The target is a DUF4367 domain-containing protein from the Asgard group.

Target sequence: MITIVNEDWNVNVMRVFPQLKAENLNREMIEIPSQLRGEINIVMVAFQQWQQGLVDSWVPFLESLIEIHENMDYYELPTIRKMNVLYRRFIDGGMRAGIQSRGTRERTITLYIDKDPFKEALDIVTEETIYVYLIDREGKILWETQGGLSEEKAESLETALGDILGTK

Starting minibinder sequence: QSFVEYVERLIDRVEDALLARNLRAFAADYIEENPDIDDPAVQRELLRDLPAPTALYFEMSAQGEFVGYDKR

Modelled complex:
């Protein structure tokens, strides 16, 4: 049920990507979104092991976009339940061992979080797909989609980028 | 045989390649962080701590959760 009788809900609160502090695979602590390298950033949220293929489908396209758009970058956010430091080191160590490129390690930020409030903040109702957001450094969600790359999604993002960057 | 070689042989018995890779990374970090690896107390801690990540790995893998990342 939509909560429509509350005047506070009628205040136009822009949906904002949650503020998180997490370590990338180059062992650097990153405050998301404020410390992401782009002025605008694609963040790809994935929940399940098989979904790495969906994330990877975006990467060549996003690499071409960041070559064109100097103030843009992208990140991969494997999202995992909260766990203690012993287990986090175990998972991160294995992920680092599977990634040789420093650039790729820097762009991969593993989230070890309570997924329920995170999903609620983003209106995520299923972990059966990935979620792709274009956000600024304040976390304002400028564009979003779900799933692996398609021609329609690539065109949608390019249109959004044209609108965002053309108004500047 | 050295303790490090003993740990490596334990991990070599692991059939799941991704689990084995995760365990090798975990053990290597542990040994590097504990320069007194010949201390029996340090050795006992590592051996005690290896089974817990293994059990977690299988639980997470069975649920389809991330247990690794592999870029080629």
């Amino acid at each position: 049920m939509i909560t429509i009788v509350n005047e506070d809900w009628n205040v136009n609160v822009m949906r904002v990507f949650p503020q998180l502090k997490a370590e990338n695979l180059n062992r650097e602590m990153i405050e998301i979104p404020s410390q992401l390298r782009g002025e605008i950033n694609i963040v790809m949220v994935a929940f399940q092991q098989w979904q790495q293929g969906l994330v990877d489908s975006w990467v060549p396209f996003l690499e071409s976009l960041i070559e064109i758009h100097e103030n843009m970058d992208y990140y991969e956010l494997p999202t995992i339940r909260k766990m203690n430091v012993l287990y986090r080191r175990f998972i991160d160590g294995g992920m680092r061992a599977g990634i040789q490129s420093r650039g790729t390690r820097e762009r991969t930020i593993t989230l070890y979080i309570d997924k329920d409030p995170f999903k609620e903040a983003l209106d995520i109702v299923t972990e059966e797909t990935i979620y792709v957001y274009l956000i600024d450094r304040e976390g304002k969600i400028l564009w979003e989609t779900q799933g692996g790359l398609s021609e329609e999604k690539a065109e949608s993002l390019e249109t959004a980028l044209g609108d965002i960057l053309g108004t500047k | 045989q050295s303790f490090v070689e003993y740990v490596e042989r334990l991990i070599d018995r692991v059939e799941d390649a991704l689990l084995a890779r995760n365990l090798r990374a975990f053990a290597a970090d542990y040994i590097e962080e504990n320069p007194d690896i010949d201390d029996p107390a340090v050795q006992r801690e590592l051996l005690r701590d290896l089974p817990a990540p293994t059990a977690l790995y299988f639980e997470m893998s069975a649920q389809g959760e991330f247990v690794g990342y592999d870029k080629r």

All structures and outcomes here are computed predictions, and none has been confirmed by experiment.

What happens when E65H and K71L are made together in the binder's C-terminal loop? The variant is a far poorer predicted binder than the start, which remains the working design. Originally, Glu65 forms a salt bridge with target Arg81, while Lys71 pairs with target Asp56 and Glu76. Losing these charge pairs may unseat the loop, but the variant cannot be placed reliably on the target, and neither edit can be blamed alone.

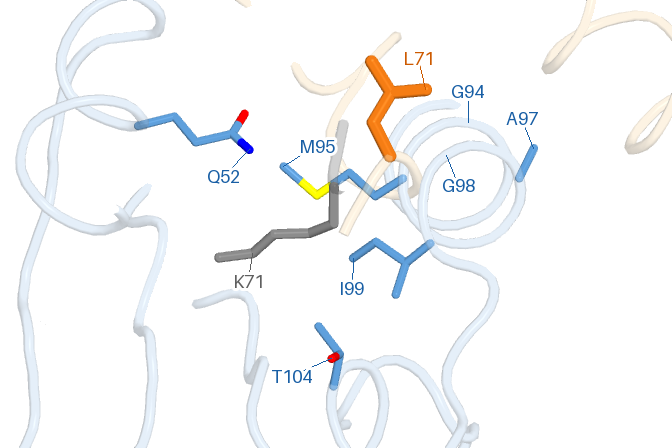
K71L is laid onto the earlier pose near target Gly98, Ile99 and Thr104, with the old side chain gray, the new one orange and target residues blue. In every panel, a dashed line is a polar contact in that particular model; the description keeps to bonds found in a majority of the models.

How do L19V and L23H, both in the binder's second helix, fare? They give a much poorer predicted binder. Both leucines rest against target Phe90, whereas Val19 makes no consistent contact and His23 only grazes target Leu86. Binder Arg21 also loses a hydrogen bond, and binder Glu59 a salt bridge. A shorter side chain and a more polar one probably cover the aromatic ring less well.

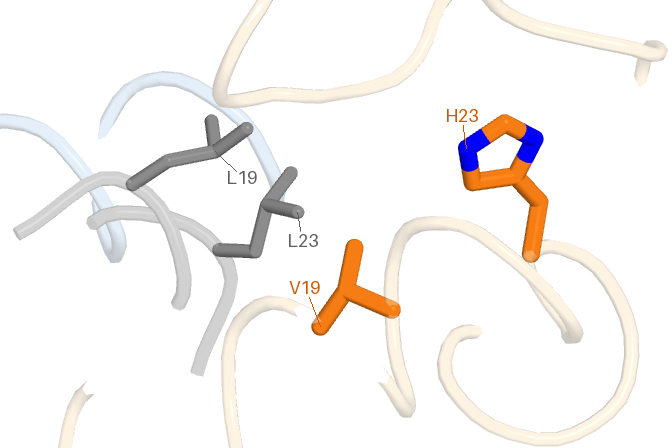
L23H and L19V are shown with the old binder laid onto the new pose and no target residue near enough to draw.

What does R21Y do in the same helix? The result is a poorer predicted binder. Tyrosine still lies against target Ala97 but lacks arginine's hydrogen bond to the backbone of target Gly94. Other binder residues pick up bonds to that glycine, and binder Lys71 loses both salt bridges as its neighbour Arg72 gains one. The cost may come from this wider rearrangement as well as the local change.

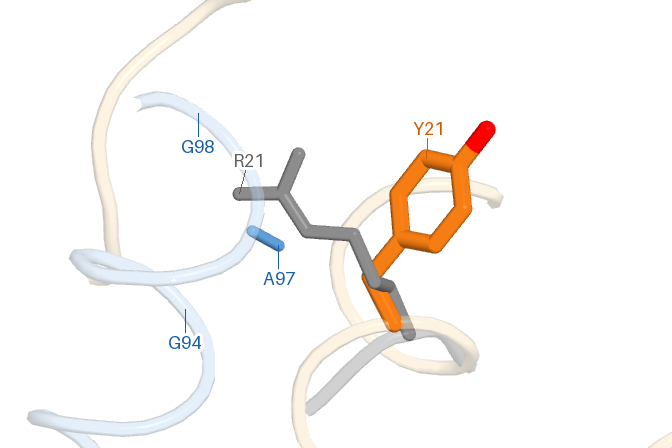
R21Y is shown beside target Gly94, Ala97 and Gly98.

What follows from D49N in the third helix with D70P in the loop? This variant is a better predicted binder and becomes the working design. Asn49 settles against target Leu86, which the aspartate only brushed, and a neutral amide plausibly suits that hydrophobic neighbour better.

Pro70 gives up a backbone hydrogen bond to target Gln52. Binder Tyr69 now bonds to that glutamine instead of target Glu76, and binder Arg72 gains salt bridges with target Asp56 and Glu76. Proline's restricted backbone may favor this arrangement, though the two edits' contributions cannot be separated.

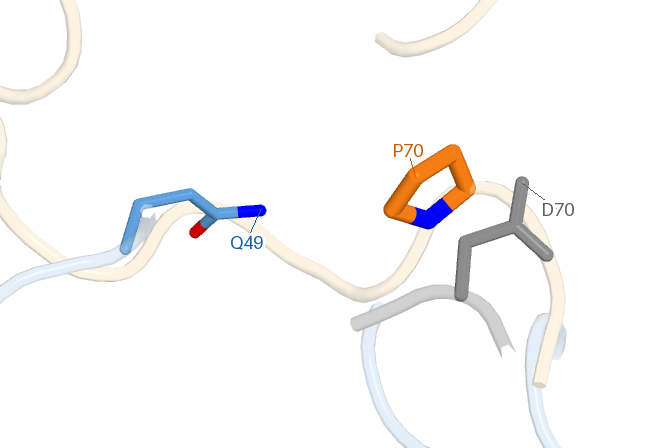
D70P is shown near target Gln49, with the old binder laid onto the new pose.

How does the third helix respond to E59G? The edit makes a poorer predicted binder than the working design. Glu59 forms a salt bridge with target Arg81, and glycine, having no side chain, keeps no lasting contact. The missing charge pair is a likely cause, and glycine's flexibility may also weaken the helix.

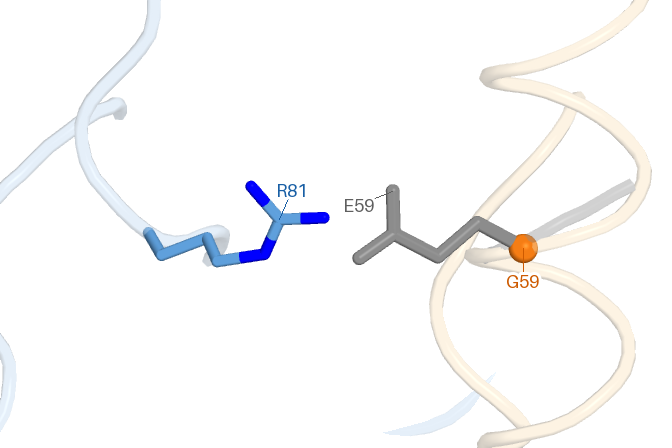
E59G is shown with target Arg81.

What comes of F66Y in the loop? The variant is a poorer predicted binder. Phe66 sits in a pocket formed by target Ala46, Phe47, Gln48, Gln49, Pro78, Ile80 and Met95. Tyrosine keeps these neighbours and adds a hydrogen bond to target Gln52, while binder Arg72 slips away from target Ile99. The contacts do not clearly explain the result, though the cost of stripping water from a hydroxyl could offset the new bond.

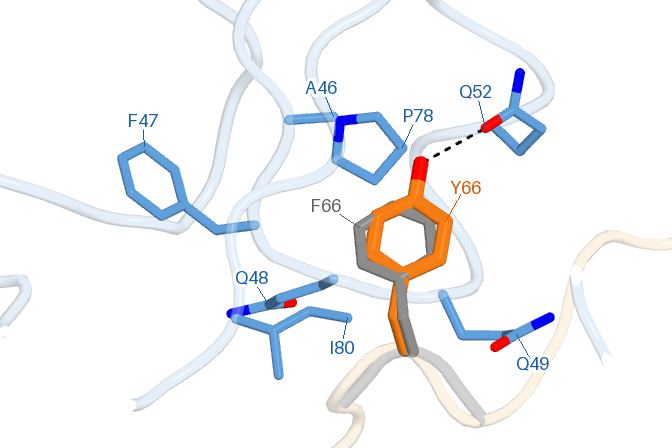
F66Y is shown among target Ala46, Phe47, Gln48, Gln49, Gln52, Pro78 and Ile80.

What if L23A in the second helix is paired with Y57W in the third? A poorer predicted binder results. Both positions touch target Phe90 before and after, so no lost contact accounts for it. Alanine offers less hydrophobic surface and tryptophan needs more room, so the fit around the ring may suffer from either edit.

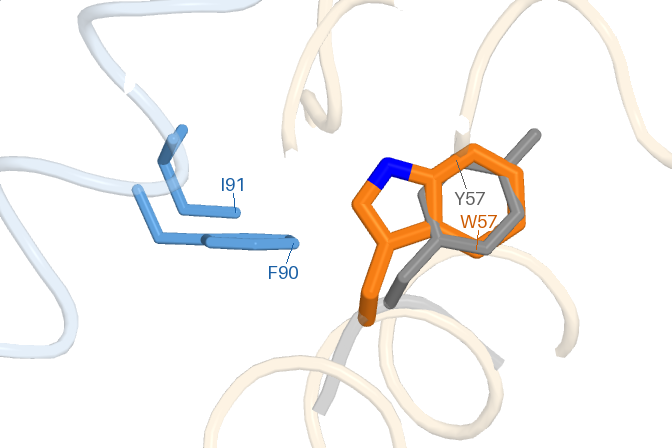
Y57W is shown next to target Phe90 and Ile91.

How do D29E in the second helix and K71E in the loop play out? Together they make a better predicted binder, and both enter the working design. Glu29 keeps the aspartate's salt bridges with target Arg27 and Arg96, perhaps reaching them more comfortably with its longer side chain.

By this stage Lys71 only skims target Gly98, its former acidic partners having paired with binder Arg72, and Glu71 is similarly peripheral. Reversing the charge therefore breaks no salt bridge. Binder Glu65 also lies closer against target Arg81. Which edit supplies the gain is unresolved.

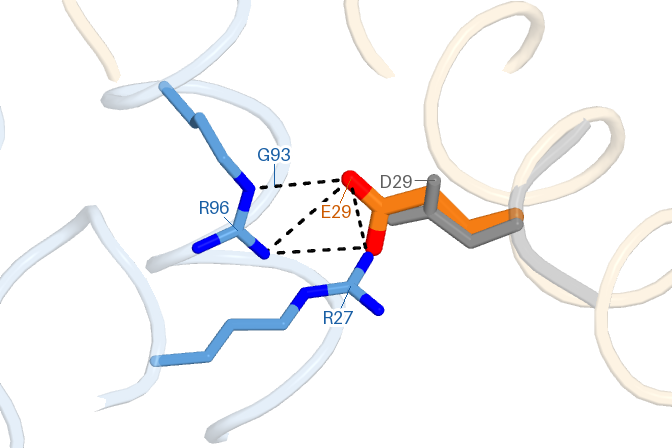
D29E is shown with target Arg27, Gly93 and Arg96.

What is the effect of shortening a loop side chain with E65D? Predicted binding is about the same, and the working design keeps Glu65. Aspartate loses the salt bridge with target Arg81 and makes only glancing contact with target Phe47 and Gln49. That bridge appears dispensable here, possibly because binder Glu59 pairs with the same arginine.

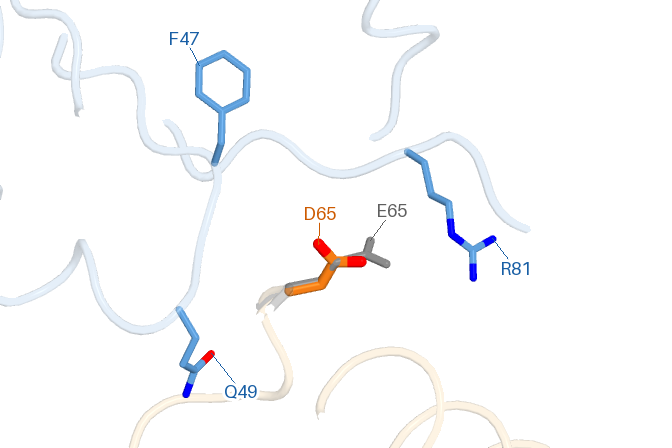
E65D is shown near target Phe47, Gln49 and Arg81.

Where do E59D in the third helix and G68N in the loop lead? They lead to a poorer predicted binder. Asp59 retains the salt bridge with target Arg81. Asn68 keeps glycine's backbone bond to target Gln49, adds hydrogen bonds to target Gln49 and Gln52, and meets target Gly94. Elsewhere, some contacts form and others vanish, including the bridge from binder Glu33 to target Arg89. Accommodating the pair may shift the binder enough to outweigh the added bonds.

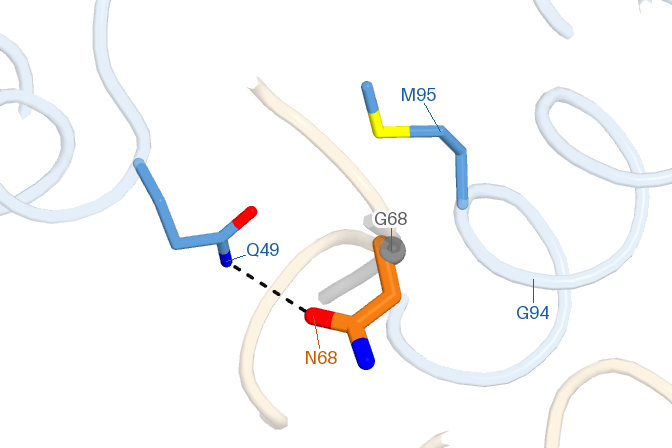
G68N is shown beside target Gln49, Gly94 and Met95.

What happens with glutamine in both the second helix and the loop, through E33Q and F66Q? This is a far poorer predicted binder, with no dependable placement on the target. In the working design, Glu33 pairs with target Arg27 and Arg89, and Phe66 fills the pocket by target Pro78, Ile80 and Met95. Glutamine supplies neither a negative charge nor a hydrophobic ring, and either loss could contribute.

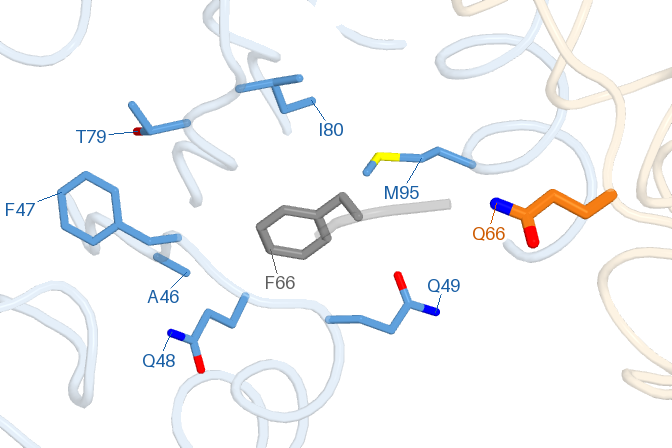
F66Q is laid onto the earlier pose among target residues including Phe47, Gln49, Ile80 and Met95.

How does the binder take Y30L in the second helix with Y57L in the third? It becomes a poorer predicted binder. Tyr30 has no stable contact, and Leu30 just reaches target Arg89. Leu57 extends the tyrosine's contact with target Phe90 to Tyr87 and Ile91 as well. However, amid other shifts, binder Phe26, Ala52 and Pro53 lose contact with target Leu86, Tyr87 and Phe90, respectively. The edits seem to redistribute hydrophobic contact into a less favorable fit.

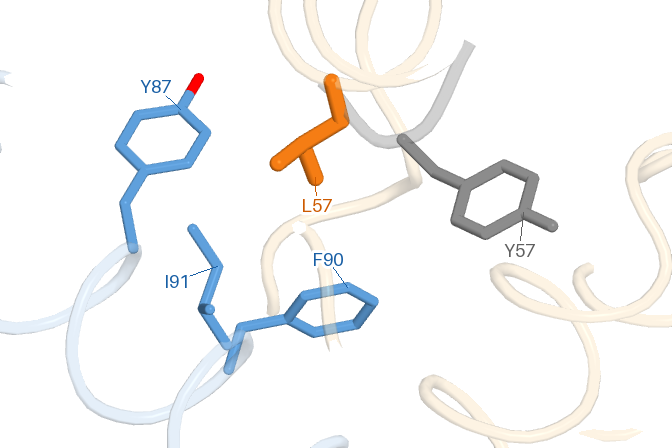
Y57L is shown against target Tyr87, Phe90 and Ile91.

What does P53L change in the third helix? It yields a better predicted binder and is carried into the working design. Proline contacts only target Phe90, while leucine spans target Leu86, Tyr87 and Phe90, although binder Ala52 loses touch with that tyrosine. As a lone edit, P53L earns the credit. Leucine probably covers this hydrophobic face more fully, and it may also be easier than proline for the binder's helix to accommodate.

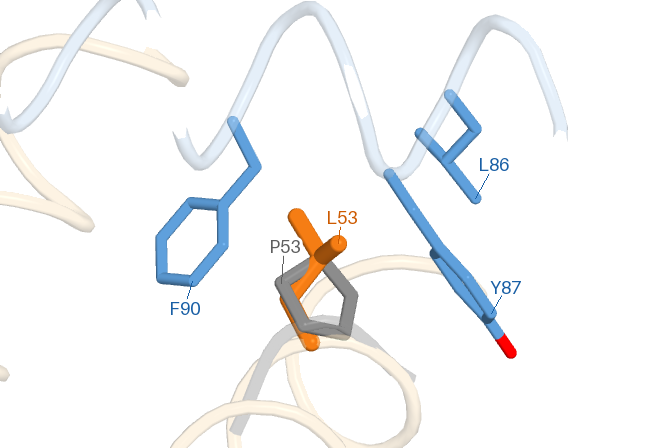
P53L is shown with target Leu86, Tyr87 and Phe90.

What about E71D in the loop? The variant is a comparable predicted binder, and Glu71 stays. Glutamate lightly brushes target Gly98 and Gln100, and aspartate does the same to target Ala97 and Gly98. With so little contact, the length of the acidic side chain seems to matter little.

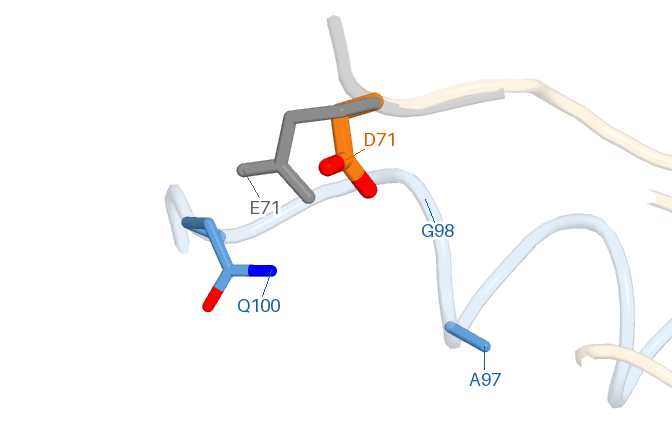
E71D is shown near target Ala97, Gly98 and Gln100.

How do N22S and E29D, both in the second helix, compare with the working design? Predicted binding is essentially unchanged, and neither edit is kept. Ser22 holds the asparagine's contact with target Phe90 but not with Gly94. Asp29 still pairs with target Arg27 but no longer with Arg96. These losses appear tolerable together, which cautions against crediting the earlier gain to D29E alone.

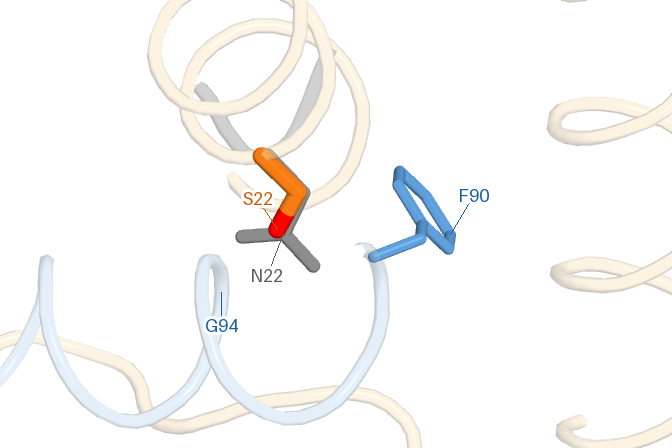
N22S is shown beside target Phe90 and Gly94.

What results when A25S in the second helix accompanies F66Y in the loop? The variant is about level as a predicted binder, so the working design stands. Serine, like alanine, only skirts target Gly93 and Ala97. Tyr66 again keeps phenylalanine's pocket contacts and adds a hydrogen bond to target Gln52, with no overall gain. The contacts do not show why F66Y is tolerated here when it was costly alone in an earlier design.

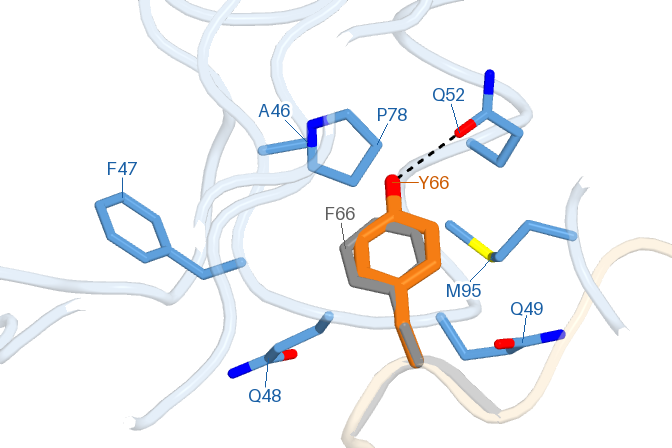
F66Y is shown among target residues including Phe47, Gln49, Gln52, Pro78 and Met95.

The best design overall carries D29E, D49N, P53L, D70P and K71E. It is a far better predicted binder than the start, and its interface is modelled with confidence.

Final sequence: QSFVEYVERLIDRVEDALLARNLRAFAAEYIEENPDIDDPAVQRELLRNLPALTALYFEMSAQGEFVGYPER

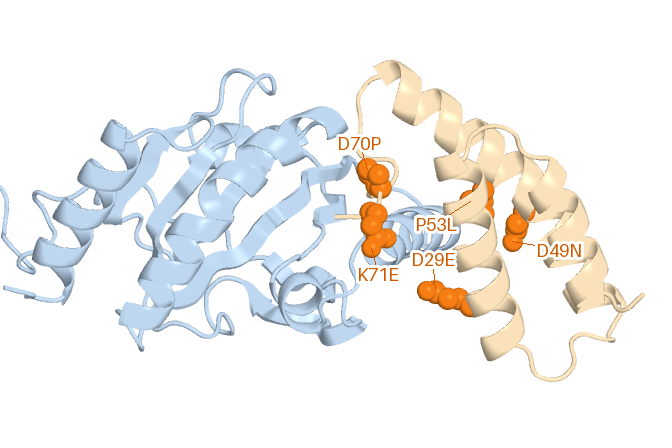
The whole final complex is shown with the target pale blue, the binder pale orange and the side chains that differ from the start as orange spheres.

The predictions favor a binder that covers the target's helical patch of Leu86, Tyr87 and Phe90 with well-fitted hydrophobic side chains. Leucine at binder position 53 has the clearest support, alongside binder Leu23, Phe26 and Leu56, with neutral Asn49 at the edge. Around this patch, acidic side chains at binder positions 29, 33 and 59 meet the target's arginines.

In the binder's loop, the predictions favor phenylalanine at 66 for the pocket by target Pro78, Ile80 and Met95, with nearby backbone bonds to target Gln49. They also favor the arrangement seen with Pro70, in which binder Tyr69 bonds to target Gln52 and binder Arg72 pairs with target Asp56 and Glu76. Binder positions 65 and 71 accept either acidic residue.

The single edits to avoid in the binder are R21Y and E59G, while F66Y shows no advantage. Paired edits also warn, less specifically, against small or polar residues at 23, replacing Tyr57, and glutamine at 33 and 66. An extra hydrogen bond or contact does not by itself make a better predicted binder, especially when the established hydrophobic fit or charge pairs are disturbed.